Our target was a bacterial DNA-binding transcriptional regulator of the ArsR family: MAKCSDGNDGDAELDRMFRALADGTRRAMVARLANGPASVSQLAEPFGMALPTVVQHLRVLEEARIVSSEKVGRVRTYQLVPDALVPANAWIVAHRRPQERKLDRLGDYLTNQHTQED

The starting design was a minibinder of 66 residues: SDEAIERAILAMLDFAKDYPVSDPKSQDAGMSVLDEFIDENPGLSQDAFNAIYAEFVRRFKAMKAQ

Structure prediction before any mutation:
Amino acid sequence: MAKCSDGNDGDAELDRMFRALADGTRRAMVARLANGPASVSQLAEPFGMALPTVVQHLRVLEEARIVSSEKVGRVRTYQLVPDALVPANAWIVAHRRPQERKLDRLGDYLTNQHTQED
Amino acid sequence: SDEAIERAILAMLDFAKDYPVSDPKSQDAGMSVLDEFIDENPGLSQDAFNAIYAEFVRRFKAMKAQ
Repeated sequence: MAKCSDGNDGDAELDRMFRALADGTRRAMVARLANGPASVSQLAEPFGMALPTVVQHLRVLEEARIVSSEKVGRVRTYQLVPDALVPANAWIVAHRRPQERKLDRLGDYLTNQHTQED
Repeated sequence: SDEAIERAILAMLDFAKDYPVSDPKSQDAGMSVLDEFIDENPGLSQDAFNAIYAEFVRRFKAMKAQ
């Protein structure tokens, strides 16, 4: 019989996440929010975008659970969800070619020998 | 509907009224109301969204000039 379908929910989540990140403006917004929370006007200023355009992008990011928001007084502030990108990173890492994995392990081994602080 | 849009704009103005035009919080406050309106009206086009926001800004500036 078919395997457990736990991956169905995970596939839908990954779809939303990769779709959300398949836009340069949204990636720039994520990069900005990595430096701290921001309101819609604060996000709009460096990009020169109209506030409705910024909100549209934020809705895509929020549906993908990459950002979250809360009201502080009368202003909605957006922030990155902690570890939001971990599932996408894990998928990418897990699907590298075996040869690429061998090189990473060697790099990790060499780095740990030379950069560990005492 | 036009009536729902009018009510949304009036609510945006009410939410923003305590901030001067020069304070970006005025636009953030108006946007927070509009964001909730969009959630309640998922078929709203981007053109309609832009138009509602532009009308809010126009009225807010006019209100503060009086």

Let's begin with the site. The target's helices presented a nonpolar patch of V40, L51, P52 and V55, with polar S39, S41, Q56 and R59 nearby. Its strands and a loop added K71, R74, V75, R76 and Y78, so the site carried considerable positive charge. The binder faced it mainly with helices 2 and 3.

Each candidate was made from the best design so far, the incumbent, and compared with it. All structures and outcomes here were predicted by computation, and none was checked by experiment.

## Candidate 1: F49→I

We start on the binder's helix 3, where F49 rested against the target's P52 and V55. With F49→I, the modelled interface improved greatly, and this candidate became the incumbent. The isoleucine kept P52 but no longer reached V55. A smaller side chain may have let the helices settle more comfortably, though the contacts alone did not explain the gain.

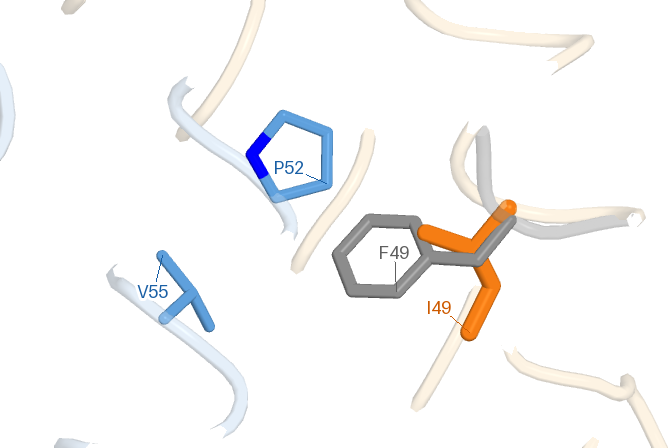
F49→I beside target P52 and V55, with the old side chain gray, the new one orange and the target's residues blue. Throughout, dashed lines are the polar contacts of just the one model drawn; the text follows the consensus of the predictions, so the two can differ.

## Candidate 2: F15→A and Y53→F

Next came a pair of mutations, F15→A and Y53→F. In helix 1, F15 had leaned on the target's R74 and made a backbone hydrogen bond to it. In helix 3, Y53 had covered target L51 and P52.

The candidate scored above the incumbent, and both mutations were carried forward. A15 retained only the backbone bond, while F53 kept the tyrosine's partners. Elsewhere, binder D35 gained a salt bridge to target R76, and binder S32 lost its hydrogen bond to the backbone of R74. A ring without a hydroxyl may suit the nonpolar patch, but neither mutation could be credited alone.

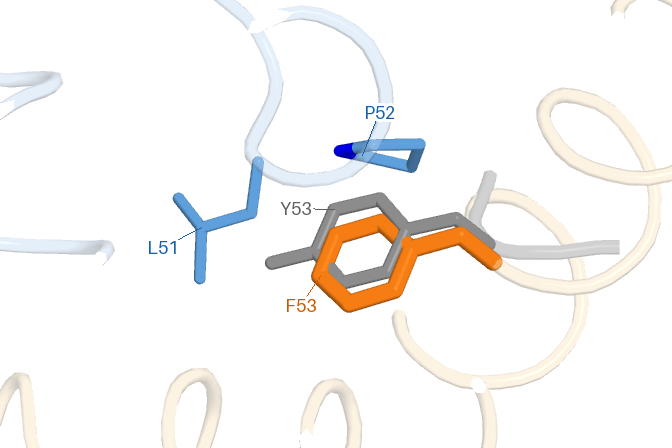
Y53→F beside the target's L51 and P52.

## Candidate 3: Y19→F

Y19→F removed the hydroxyl from a binder loop residue that only grazed the target's R74. The result was about level with the incumbent, which stayed. Phenylalanine was just as peripheral, suggesting that the hydroxyl had contributed little to the interface.

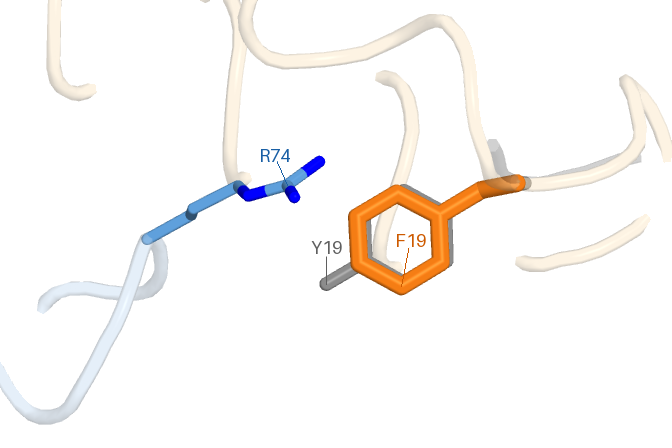
Y19→F near the target's R74.

## Candidate 4: Q46→D

Back on helix 3, Q46 lay against the target's Q56, and Q46→D made it shorter and negatively charged. The modelled interface deteriorated. Aspartate hardly reached Q56, and the binder also lost the bridge from D35 to target R76 and the contact of I38 with target R59. Glutamine's extra length probably helped support this edge of the interface.

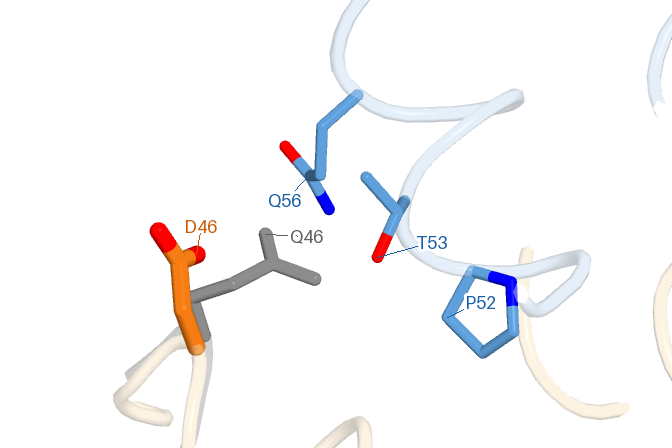
Q46→D with target residues P52, T53 and Q56.

## Candidate 5: N50→E and F53→H

This candidate combined N50→E, at a residue that just brushed target P52 and T53, with F53→H, at the ring covering target L51 and P52. It scored below the incumbent.

E50 remained marginal, and H53 held only P52. Binder Q27 picked up L51, while binder D35 lost its backbone hydrogen bond to target R59. A smaller, more polar ring plausibly made a poorer partner for leucine, although the added glutamate could have shared the blame.

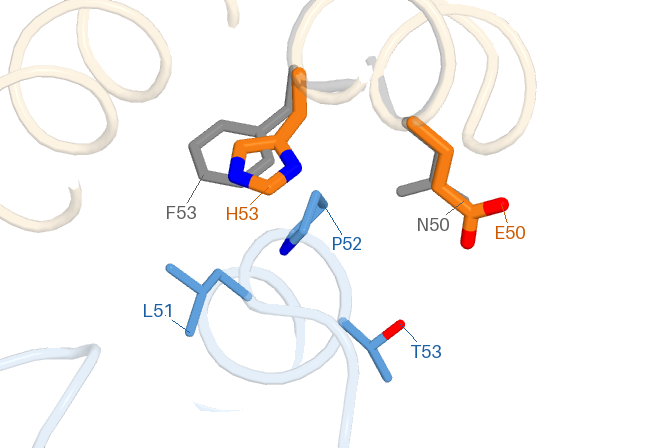
N50→E and F53→H with the target's L51, P52 and T53.

## Candidate 6: D28→T

Now consider helix 2. Binder D28 hydrogen-bonded to the target's S39 and S41, including the backbone of S41, and nestled against S41 and V75. After D28→T, the modelled interface deteriorated sharply.

Threonine still touched S41 but made none of those hydrogen bonds, and the salt bridge from binder D18 to target R74 disappeared too. A carboxylate can accept hydrogen bonds from several donors at once, an arrangement that threonine's hydroxyl apparently could not reproduce.

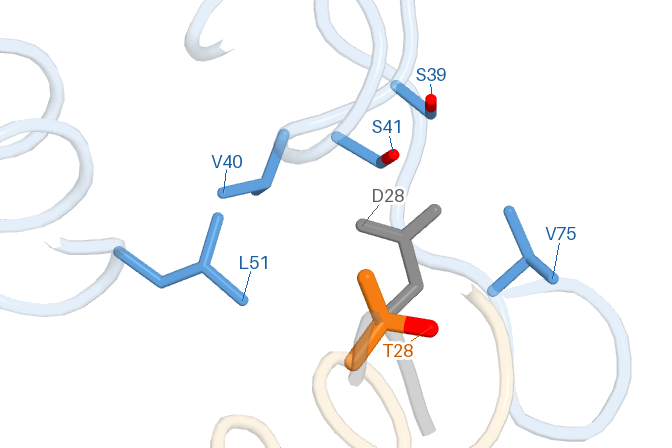
D28→T among target residues S39, V40, S41, L51 and V75.

## Candidate 7: D39→Q

Farther along the helix, D39→Q put a neutral amide in place of an acid that formed a salt bridge with the target's R59. This candidate scored below the incumbent. Q39 found no lasting partner, and binder D35 lost its bridge to target R76, although binder K25 gained contact with target V75. The likely cost was giving up a negative charge beside an arginine.

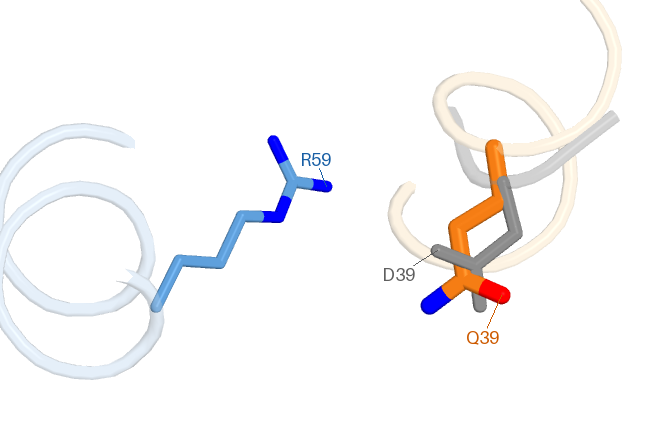
D39→Q next to the target's R59.

## Candidate 8: F53→V

F53→V exchanged the ring lying across target L51 and P52 for a short, branched side chain that was still nonpolar. The candidate scored far below the incumbent.

Valine reached only P52, and binder M31 lost its own contact with that proline. New contacts from binder K25, Q27 and D28, to target V75, L51 and the V40 backbone respectively, did not compensate. As with histidine, position 53 had let go of L51, which suggested that it needed reach as well as nonpolar character.

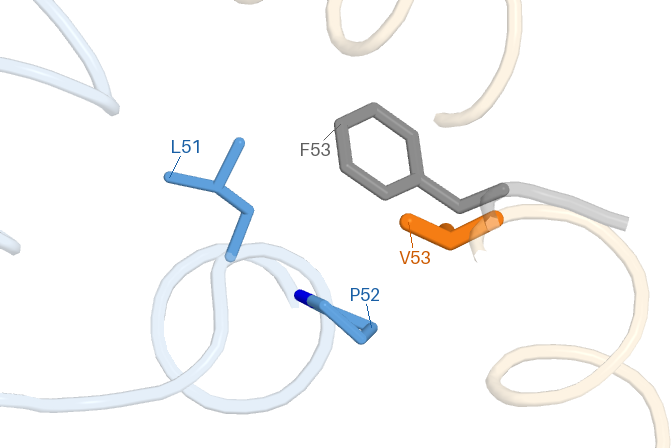
F53→V beside target L51 and P52.

## Candidate 9: A29→I

Binder A29, on helix 2, scarcely met the target's R74, and A29→I added bulk there. The modelled interface fared about the same, so the incumbent stood. Isoleucine did settle against target R74 and V75, but that extra contact brought no evident benefit, perhaps because it lay at the rim of the site.

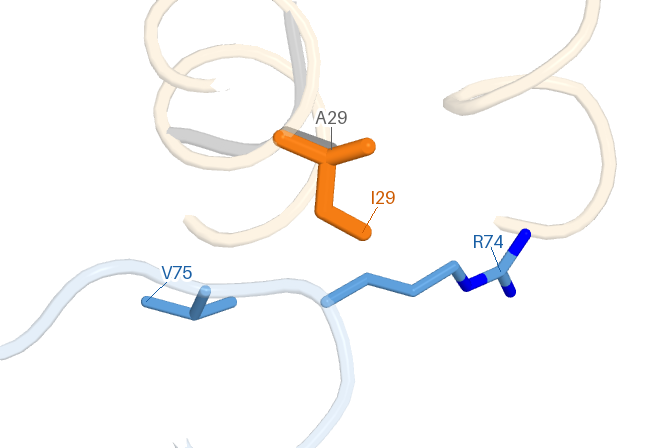
A29→I with the target's R74 and V75.

## Candidate 10: D18→E

D18→E lengthened the binder loop acid that formed a salt bridge with target R74. This one roughly tied with the incumbent and was not kept. Glutamate preserved the bridge, and binder K25 came against target V75. Arginine is long and flexible, so it could presumably accommodate either acid.

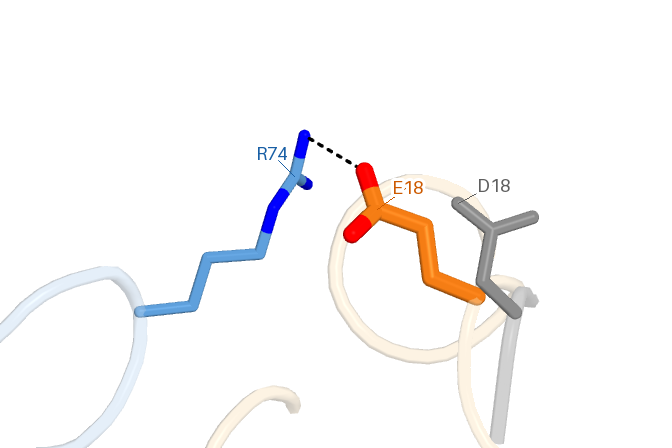
D18→E beside the target's R74.

## Candidate 11: A15→Y

With A15→Y, an aromatic ring returned to a position where alanine made only a backbone hydrogen bond to target R74. The candidate scored about level with the incumbent, and alanine stayed.

Tyrosine kept that bond and lay against R74, while binder S32 regained its hydrogen bond to the arginine's backbone. Those additions seemed to matter little. The feature common to phenylalanine, alanine and tyrosine here was the backbone bond, which required no particular side chain.

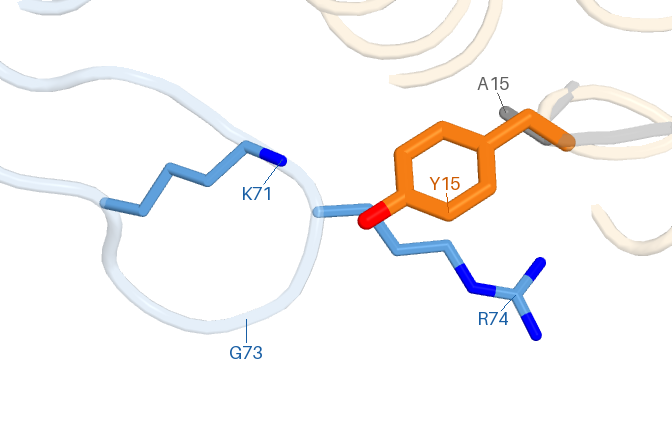
A15→Y with target residues K71, G73 and R74.

## Candidate 12: A29→V

A29→V placed a valine where the binder's alanine had only skimmed target R74. There was no appreciable change in outcome, and the incumbent remained. Valine made contact with R74, while binder D18 lost its salt bridge to the same residue. The gain and loss may have cancelled, or both may have been minor.

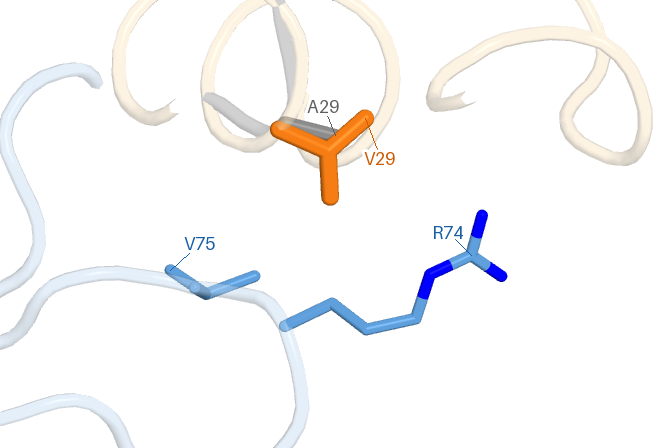
A29→V near target R74 and V75.

## Candidate 13: D28→Y

D28→Y substituted a large aromatic residue for the aspartate that hydrogen-bonded to target S39 and S41 and touched V75. It scored far below the incumbent. The binder could not be placed on the target with confidence, so there were no reliable new contacts to describe. Tyrosine was probably too bulky for this spot and, like threonine, it lacked the carboxylate.

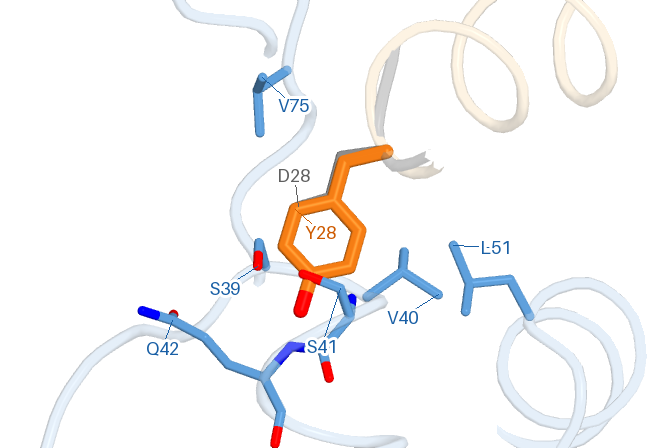
D28→Y laid onto the earlier design's pose, with target S39, V40, S41, Q42, L51 and V75.

## Candidate 14: D28→N and M31→E

Here D28→N neutralized the partner of the target's serines while roughly preserving its shape. Alongside it, M31→E put an acid where methionine had lain against target L51, P52 and V55. The modelled interface deteriorated severely, and no dependable arrangement of the complex emerged.

Burying a charge on a nonpolar patch is costly, and an amide swaps one of aspartate's accepting oxygens for a donor group. Either mutation, or both, could have been responsible.

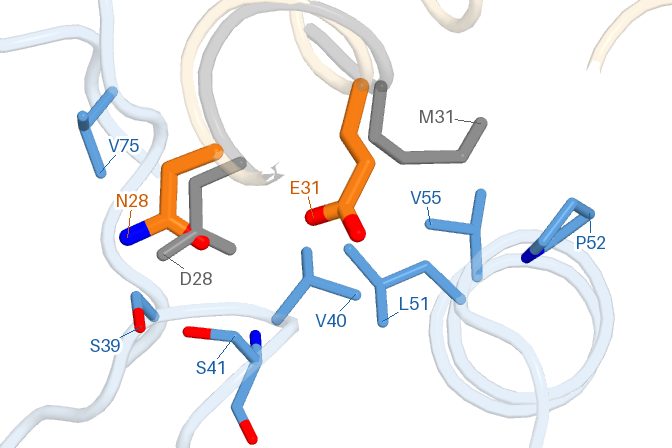
D28→N and M31→E laid onto the earlier design's pose, with target residues including S39, S41, L51, P52 and V55.

## Candidate 15: D35→I

In helix 2, binder D35 formed salt bridges with target R59 and R76, plus a backbone hydrogen bond to R59. D35→I replaced its charged side chain with a branched hydrocarbon. The modelled interface improved, giving us a new incumbent.

Isoleucine fitted against target V55 and R76, and binder M31 gained contact with target V40. Position 35 bordered the nonpolar patch, so extending the hydrophobic contact was plausibly worth more than the salt bridges, whose charges must shed water to pair.

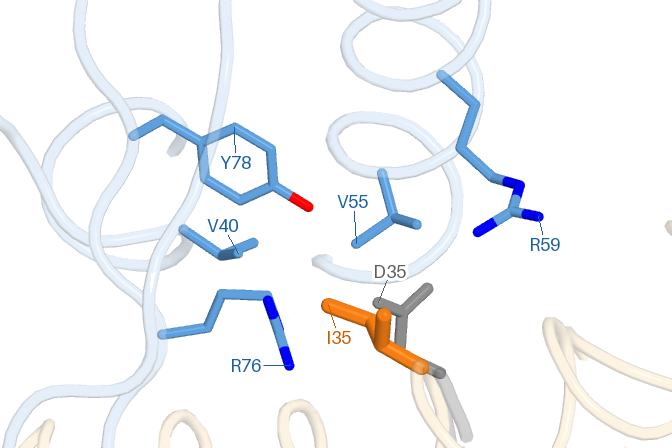
D35→I among the target's V40, V55, R59, R76 and Y78.

## Candidate 16: S32→W

Binder S32 made only glancing contact with target K71, R74 and R76, and S32→W put a much larger side chain in that space. The candidate scored far below the incumbent.

Tryptophan rested on K71, but binder E36 lost its salt bridge to that lysine. The binder's A15 backbone bond and D18 salt bridge to R74 went as well. The bulky ring had probably pushed these partners apart.

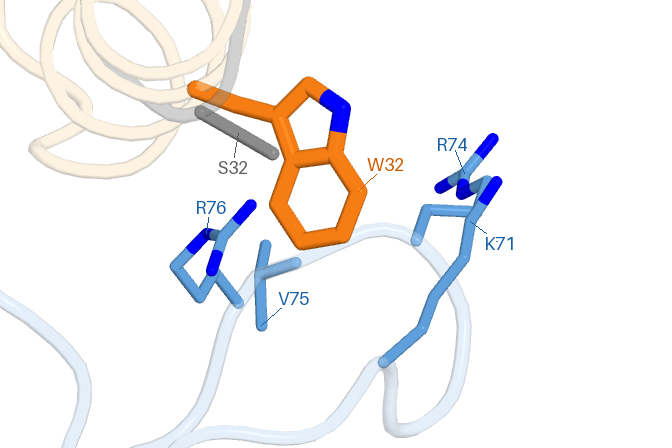
S32→W with target residues K71, R74, V75 and R76.

## The resulting design and its lessons

The best design was candidate 15, which carried F15→A, D35→I, F49→I and Y53→F. It scored far above the starting design, and its interface was predicted with confidence.

Its sequence was: SDEAIERAILAMLDAAKDYPVSDPKSQDAGMSVLIEFIDENPGLSQDAINAIFAEFVRRFKAMKAQ

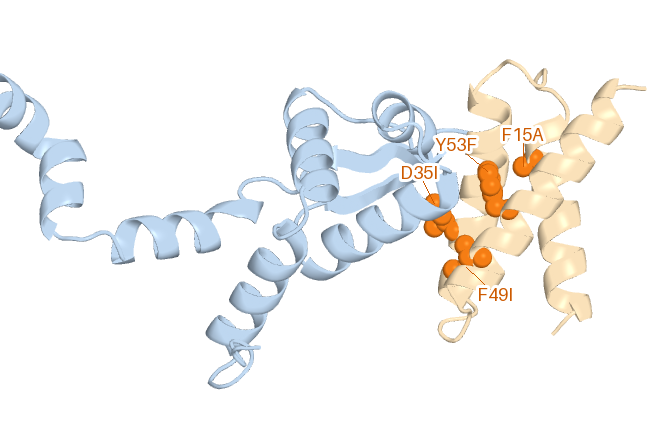
The whole final complex, with the target pale blue, the binder pale orange and the side chains that differ from the start as orange spheres.

So what did this target want? The predictions favored a nonpolar center, with binder M31, I35 and F53 covering the target's V40, L51, P52 and V55. Position 53 did best with a ring large enough to reach L51, whereas position 49 did much better with isoleucine than with phenylalanine.

Around that center, they favored well-placed polar groups. Chief among these was binder D28 against target S39 and S41, accompanied by binder D39 opposite target R59 and binder Q46 reaching target Q56. Binder E36 and D18 paired with target K71 and R74, and position 18 accepted either acid. Binder positions 15, 19 and 29 were tolerant, and extra bulk at 15 or 29 bought nothing evident.

The predictions argued against replacing the binder's D28, shrinking F53, neutralizing D39, shortening Q46 to an acid or crowding position 32, and, less certainly, against a charge at 31. Even on this positively charged site, they favored acids at particular spots and hydrophobic side chains where the binder met the nonpolar patch.